# Nanobody variants against an ACT domain-containing protein

The surface this nanobody covers consists mainly of the end of one helix, the short loop that follows it, and one face of a second helix. It belongs to an ACT domain-containing protein from Pseudomonadota, and the sequence used may be a single domain of that protein. All structures and binding outcomes here come from computational prediction, and none is measured.

Target sequence: MTVAIKALDQLISSMQPELQPEVYVYCVWPLNKSWHGPLPLATFREKEGLTLVLTEPQAKDYQLDVLFRARWISLTVHSALEAVGLTAAFAQALADAGLSCNVFAGAYHDHLLVPVDQAEAAMQVLAQLQQSKQHHRQKG

Starting nanobody: QLQLVESGGGLVQAGGSLRLSCTASGSTGAMGWFRQGPGKEREFVAVITADGRKTYYVDSVKGRFTISRDNAKNTLYLQMNSLKSEDTAVYYCAALEPGRTRYDYWGKGTRVTVSS

Residues are numbered sequentially along each chain, with no antibody numbering scheme. On the target, Ala95, Asp96 and Ala97 end the first helix, while Gly98, Leu99 and Ser100 form the loop. The second helix presents Asp117, Gln118, Glu120, Ala121, Gln124, Val125 and Gln128.

In the starting model, binder Ala30, Val47, Tyr56 and Tyr103 gather around target Ala97. Binder Phe44 and Tyr56 lie against the second helix, where binder Asp59 and Lys62 hydrogen bond to target Gln124. Each design is made from the running best and compared with it, beginning with this sequence.

## CDR3, CDR1 and the end of the first helix

T101N, in the binder's CDR3, is predicted to be neutral. Thr101 only brushes target Gly98, Leu99, Ser100 and Gln118, whereas Asn101 forms a backbone hydrogen bond with Ser100. The new bond brings no evident advantage, perhaps because it replaces bonds that these polar groups could equally make with water. Threonine stays.

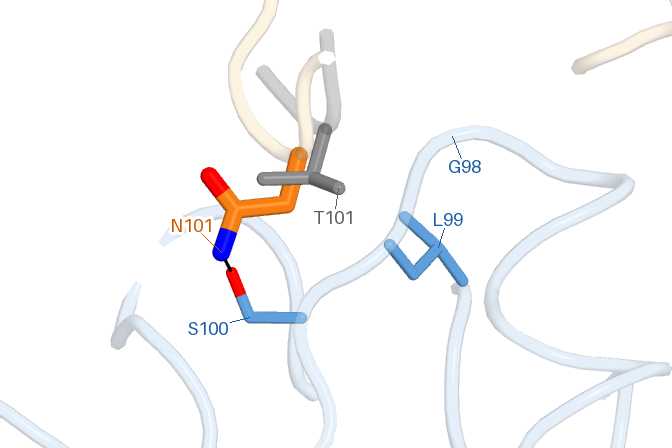
T101N beside target Gly98, Leu99 and Ser100, with the old side chain in gray, the new one in orange and the target's residues in blue. Only one of the repeated predictions is pictured each time, with dashes for its possible hydrogen bonds; the discussion ignores those that don't recur across predictions.

Pairing A30S in CDR1 with Y103F in CDR3 gives a design that ranks far worse. In the running best, Ala30 rests on target Ala97, while Tyr103 hydrogen bonds to the Ala97 backbone and lies against Gly98. The variant cannot be placed reliably on the target. Phenylalanine lacks tyrosine's hydrogen-bonding hydroxyl, and serine brings a polar group to a nonpolar contact, so either change or both could be responsible. Neither is kept.

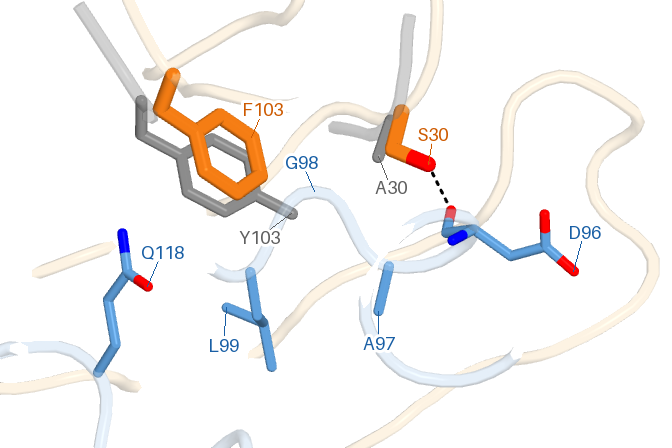
A30S and Y103F with target Asp96, Ala97, Gly98, Leu99 and Gln118.

With L96E, at the start of CDR3, the modelled interface improves. Leu96 sits against target Gly98, whereas Glu96 only grazes Gly98 and Ala95. New contacts appear elsewhere: binder Arg42 forms a salt bridge with target Asp117, and binder Thr101 settles against target Ala95. Since the glutamate does little directly, the benefit may come from a small shift in how the nanobody sits once the leucine is gone. This design becomes the running best.

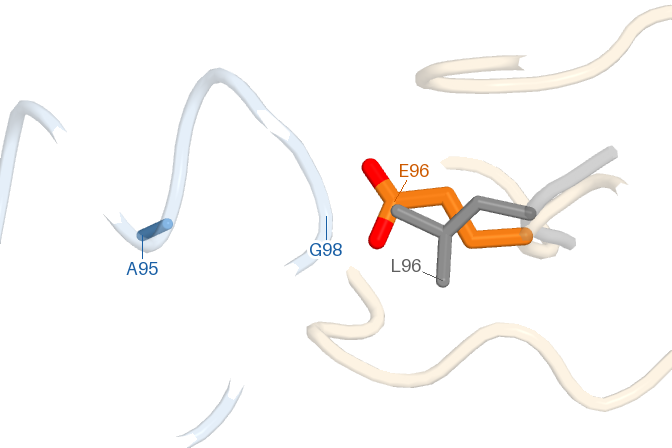
L96E next to target Ala95 and Gly98.

## The patch spanning the two helices

Y56H, in the binder strand just after CDR2, is a large predicted loss. Tyr56 reaches both target helices, touching Ala97 on the first and Gln124, Val125 and Gln128 on the second. With histidine, no dependable binding arrangement emerges. Its ring is smaller and more polar, and probably covers the nonpolar alanine and valine side chains less well. The change is dropped.

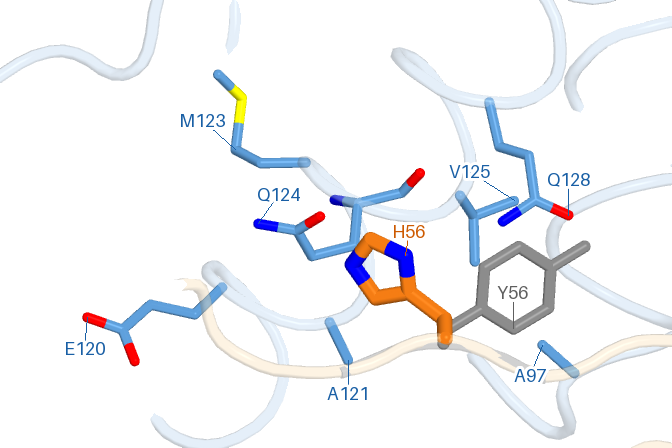
Y56H laid onto the earlier design's pose, among target residues including Ala97, Gln124, Val125 and Gln128.

Together, Y56D and E96P are predicted to be strongly deleterious. The running best has the broad contact of Tyr56 across both helices and the light touch of Glu96 on target Ala95 and Gly98, but the variant's position is too uncertain to assign contacts. Aspartate would put a short, charged group on a partly nonpolar patch, and proline could distort the base of CDR3. Their effects cannot be separated here, and both are discarded.

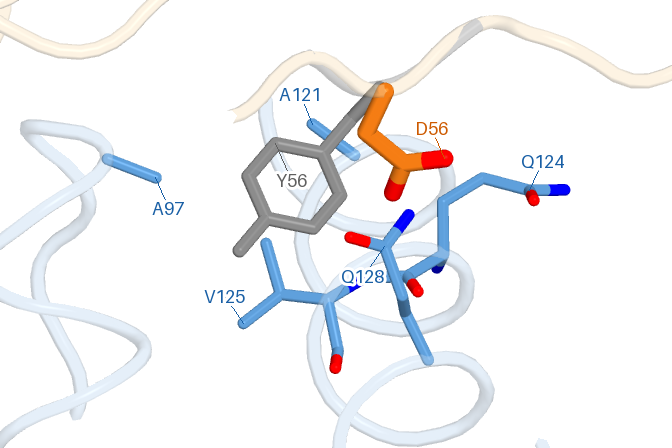
Y56D overlaid on the earlier design's pose, with target Ala97, Ala121, Gln124, Val125 and Gln128.

## CDR3 along the target loop

The design carrying R102I ranks far worse. Binder Arg102 makes only glancing contact with target Gly98 and Ser100, yet with isoleucine the complex no longer has a well-defined arrangement. Such faint contacts do not explain a loss this large. One possibility is that isoleucine, which branches close to the backbone, hinders the shape CDR3 needs. The running best is unchanged.

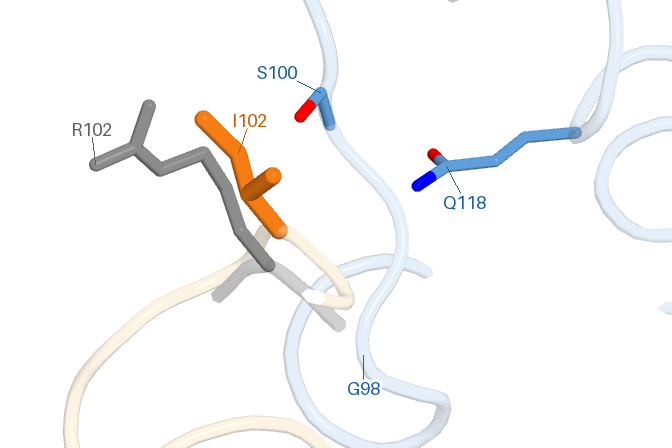
R102I near target Gly98, Ser100 and Gln118.

At the same position, R102G is a predicted gain. Where arginine skims target Gly98 and Ser100, glycine skims only Gly98, so added contact does not account for the result. Glycine takes up little room and allows backbone angles that other residues disfavor, which may help CDR3 fit against the target loop. R102G joins L96E in the running best.

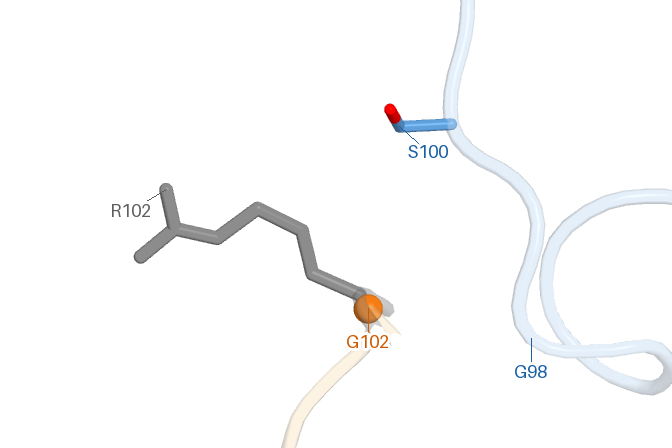
R102G with target Gly98 and Ser100.

The modelled interface deteriorates sharply with T101D. In the running best, binder Thr101 now lies against target Gly98 and Ser100, while the aspartate variant has no trustworthy placement. The similarly sized asparagine is tolerated here, although in the starting sequence, which suggests that charge is the difficulty. A carboxylate would be costly to strip of water and poorly matched to the loop's backbone carbonyls. Thr101 is retained.

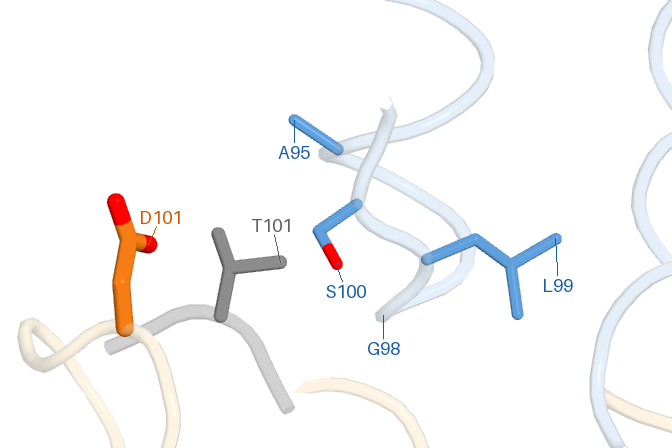
T101D laid onto the earlier design's pose, beside target Ala95, Gly98, Leu99 and Ser100.

G102Q ranks worse than the running best. Glutamine adds a faint contact with target Ser100 to the one glycine has with Gly98, much as arginine does. The pattern suggests that a side chain at binder position 102 costs more in loop fit than it returns in contact, with flexible arginine and glutamine easier to accommodate than isoleucine. Glycine stays.

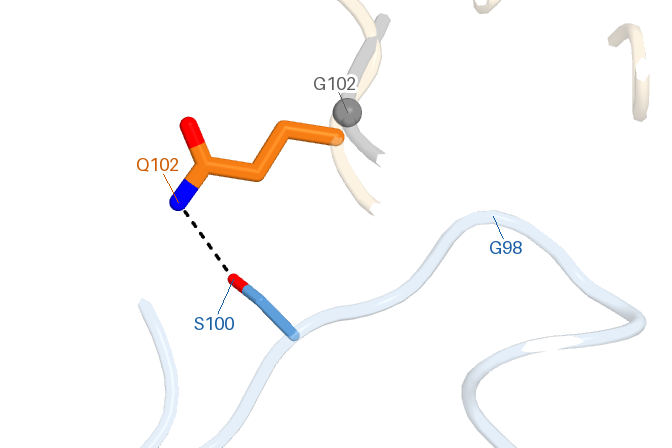
G102Q alongside target Gly98 and Ser100.

One residue further along CDR3, Y103G produces a large predicted loss. Tyr103 hydrogen bonds to the backbone of target Ala97 and presses against Ala97 and Gly98. Glycine removes both ring and hydroxyl, and the prediction no longer settles on a credible complex. This single change supports an important role for the tyrosine side chain, although it does not separate the value of the hydrogen bond from that of the packing. It is not carried forward.

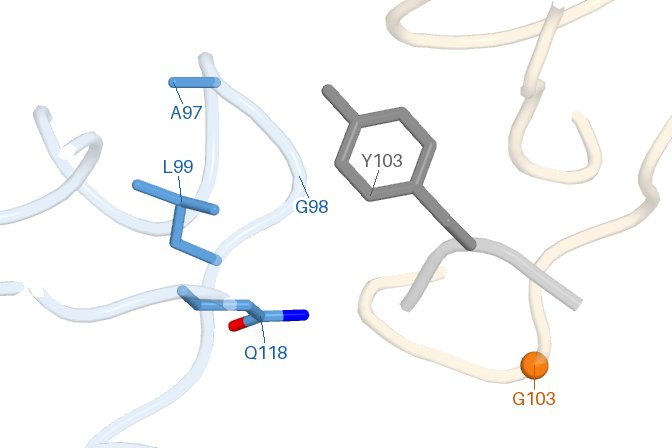
Y103G superimposed on the earlier design's pose, with target Ala97, Gly98, Leu99 and Gln118.

## The binder face around target Ala97

V47M, in the framework strand leading into CDR2, is predicted to be deleterious. Val47 touches target Ala97, whereas the longer methionine reaches Leu99 and Ala121 instead. Binder Phe44 also loses its contact with target Gln124. The extra length seems to disturb the neighboring fit, even though the side chain remains hydrophobic and finds new partners. Valine is kept.

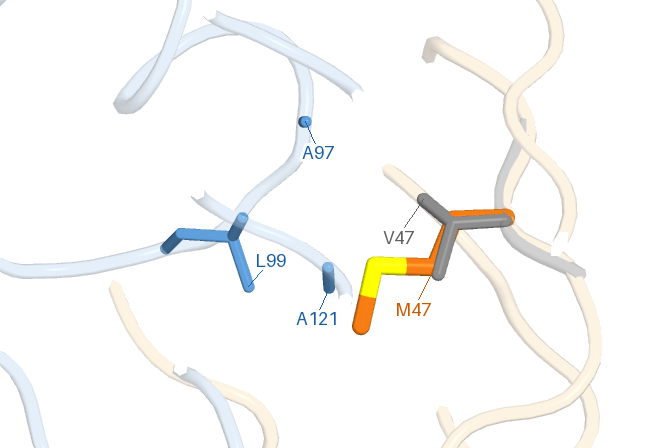
V47M among target Ala97, Leu99 and Ala121.

A design combining A30R and V47I ranks far worse. Binder Ala30 and Val47 both rest on target Ala97, and after the changes the nanobody's placement is unreliable. Both replacements are larger, and arginine also brings a charge, so crowding around Ala97 is a plausible cause. Neither is tested alone, which leaves the share of each unknown, and neither is adopted.

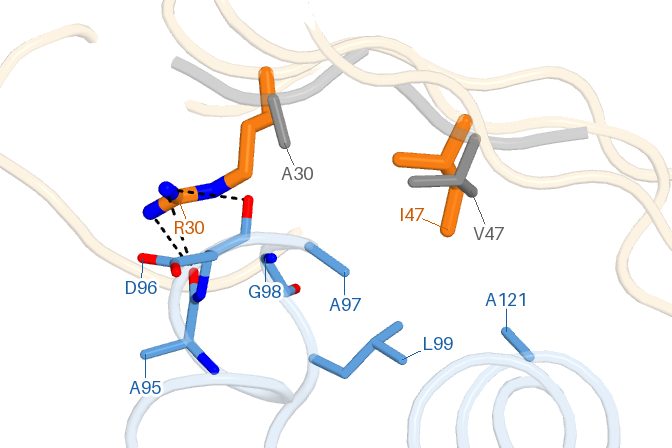
A30R and V47I with target Ala95 through Leu99 and Ala121.

When Y56F and E96A are made together, the modelled interface improves. Phe56 keeps the same target partners as tyrosine, namely Ala97, Gln124, Val125 and Gln128, so the hydroxyl appears dispensable. Binder Glu96, which by this stage lies against target Gly98, gives way to an alanine with no consistent target contact. The gain could come from a less polar ring, from more room at the base of CDR3, or from both. The pair enters the running best alongside R102G.

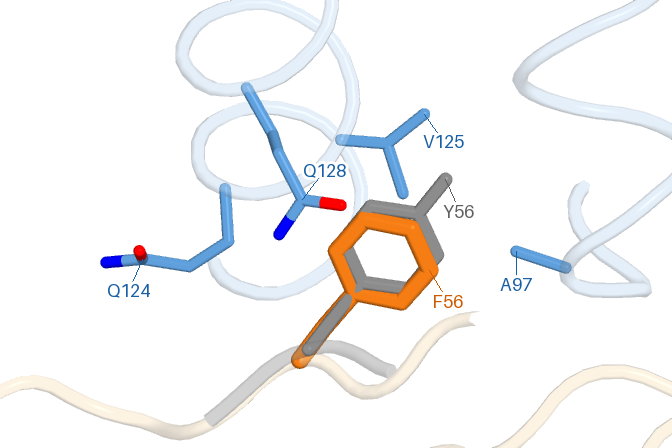
Y56F against target Ala97, Gln124, Val125 and Gln128.

T101P, in CDR3, leaves the ranking about where it is. Thr101 now contacts target Ala95, Gly98 and Leu99. Proline keeps Ala95 and Gly98 but gives up Leu99, and binder Val47 loses its contact with target Ala97. The tolerance of proline suggests that threonine's hydroxyl is not essential and that the loop can accept a more rigid residue here. The running best keeps Thr101.

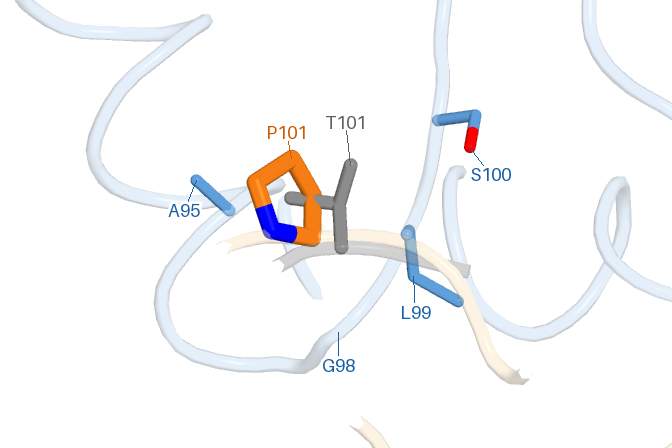
T101P beside target Ala95, Gly98, Leu99 and Ser100.

## The face of the second helix

F56S is predicted to be highly deleterious. Binder Phe56 stretches from target Ala97 to Gln124, Val125 and Gln128, while the serine variant yields no reliable model of the complex. A small polar side chain presumably cannot bridge the two helices or cover their nonpolar surface. Phenylalanine stays.

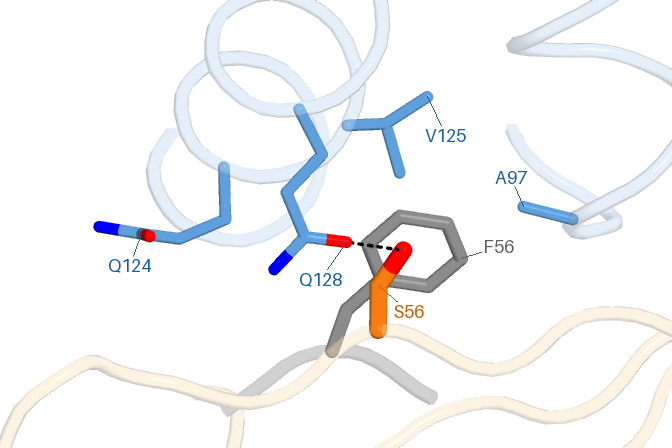
F56S with target Ala97, Gln124, Val125 and Gln128.

With F56H, the design ranks far worse. The phenyl ring's contacts across both target helices give way to an uncertain placement, as happens when histidine replaces tyrosine here. Aromatic character alone therefore seems insufficient, and the patch appears to need a larger, more hydrophobic ring. The change is not kept.

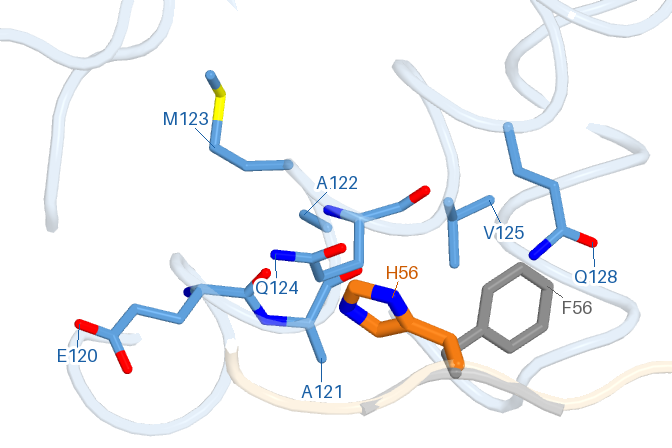
F56H laid onto the earlier design's pose, beside target Glu120 through Val125 and Gln128.

## The interface as a whole

The best design overall is the one produced by Y56F with E96A. It differs from the start by Y56F, L96A and R102G and ranks far better, although confidence in its predicted interface is only moderate.

Final nanobody: QLQLVESGGGLVQAGGSLRLSCTASGSTGAMGWFRQGPGKEREFVAVITADGRKTFYVDSVKGRFTISRDNAKNTLYLQMNSLKSEDTAVYYCAAAEPGRTGYDYWGKGTRVTVSS

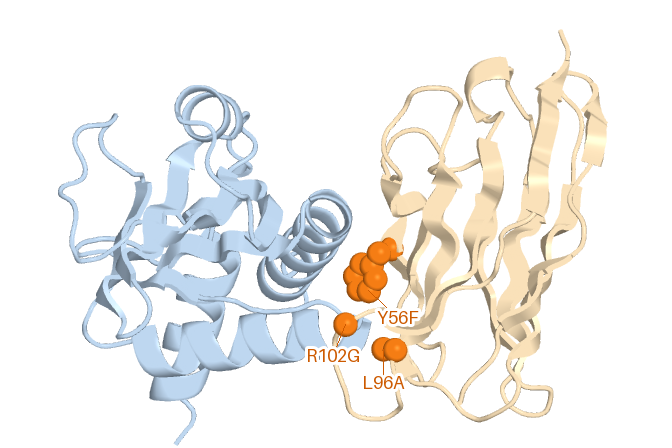
The whole final complex, with the target in pale blue, the binder in pale orange and the side chains that differ from the start as orange spheres.

In this model, binder Gly102 forms a backbone-to-backbone hydrogen bond with target Gly98, consistent with a close approach of CDR3 to the loop. Binder Glu41 and Arg42 make salt bridges with target Arg69 and Asp117, respectively. Binder Phe44 lies on the second helix, Asp59 and Lys62 hydrogen bond to target Gln124, and Thr55 makes a backbone hydrogen bond with target Gln128. Binder Glu43 remains near the like-charged target Glu120. Apart from Gly102, these binder positions are never varied, so their importance is untested.

The predictions favor a binder that surrounds target Ala97 with two aromatic side chains and two compact nonpolar ones. Position 56 does best with phenylalanine or tyrosine spanning the helices, and position 103 with a tyrosine that covers the loop and hydrogen bonds to the Ala97 backbone. Alanine at 30 and valine at 47 complete the fit. Elsewhere in CDR3, the predictions favor glycine at 102, accept uncharged threonine, asparagine or proline at 101, and require no direct target contact from 96. They disfavor histidine or a small polar residue at 56, loss of the tyrosine at 103, aspartate at 101, isoleucine at 102, and added bulk around target Ala97.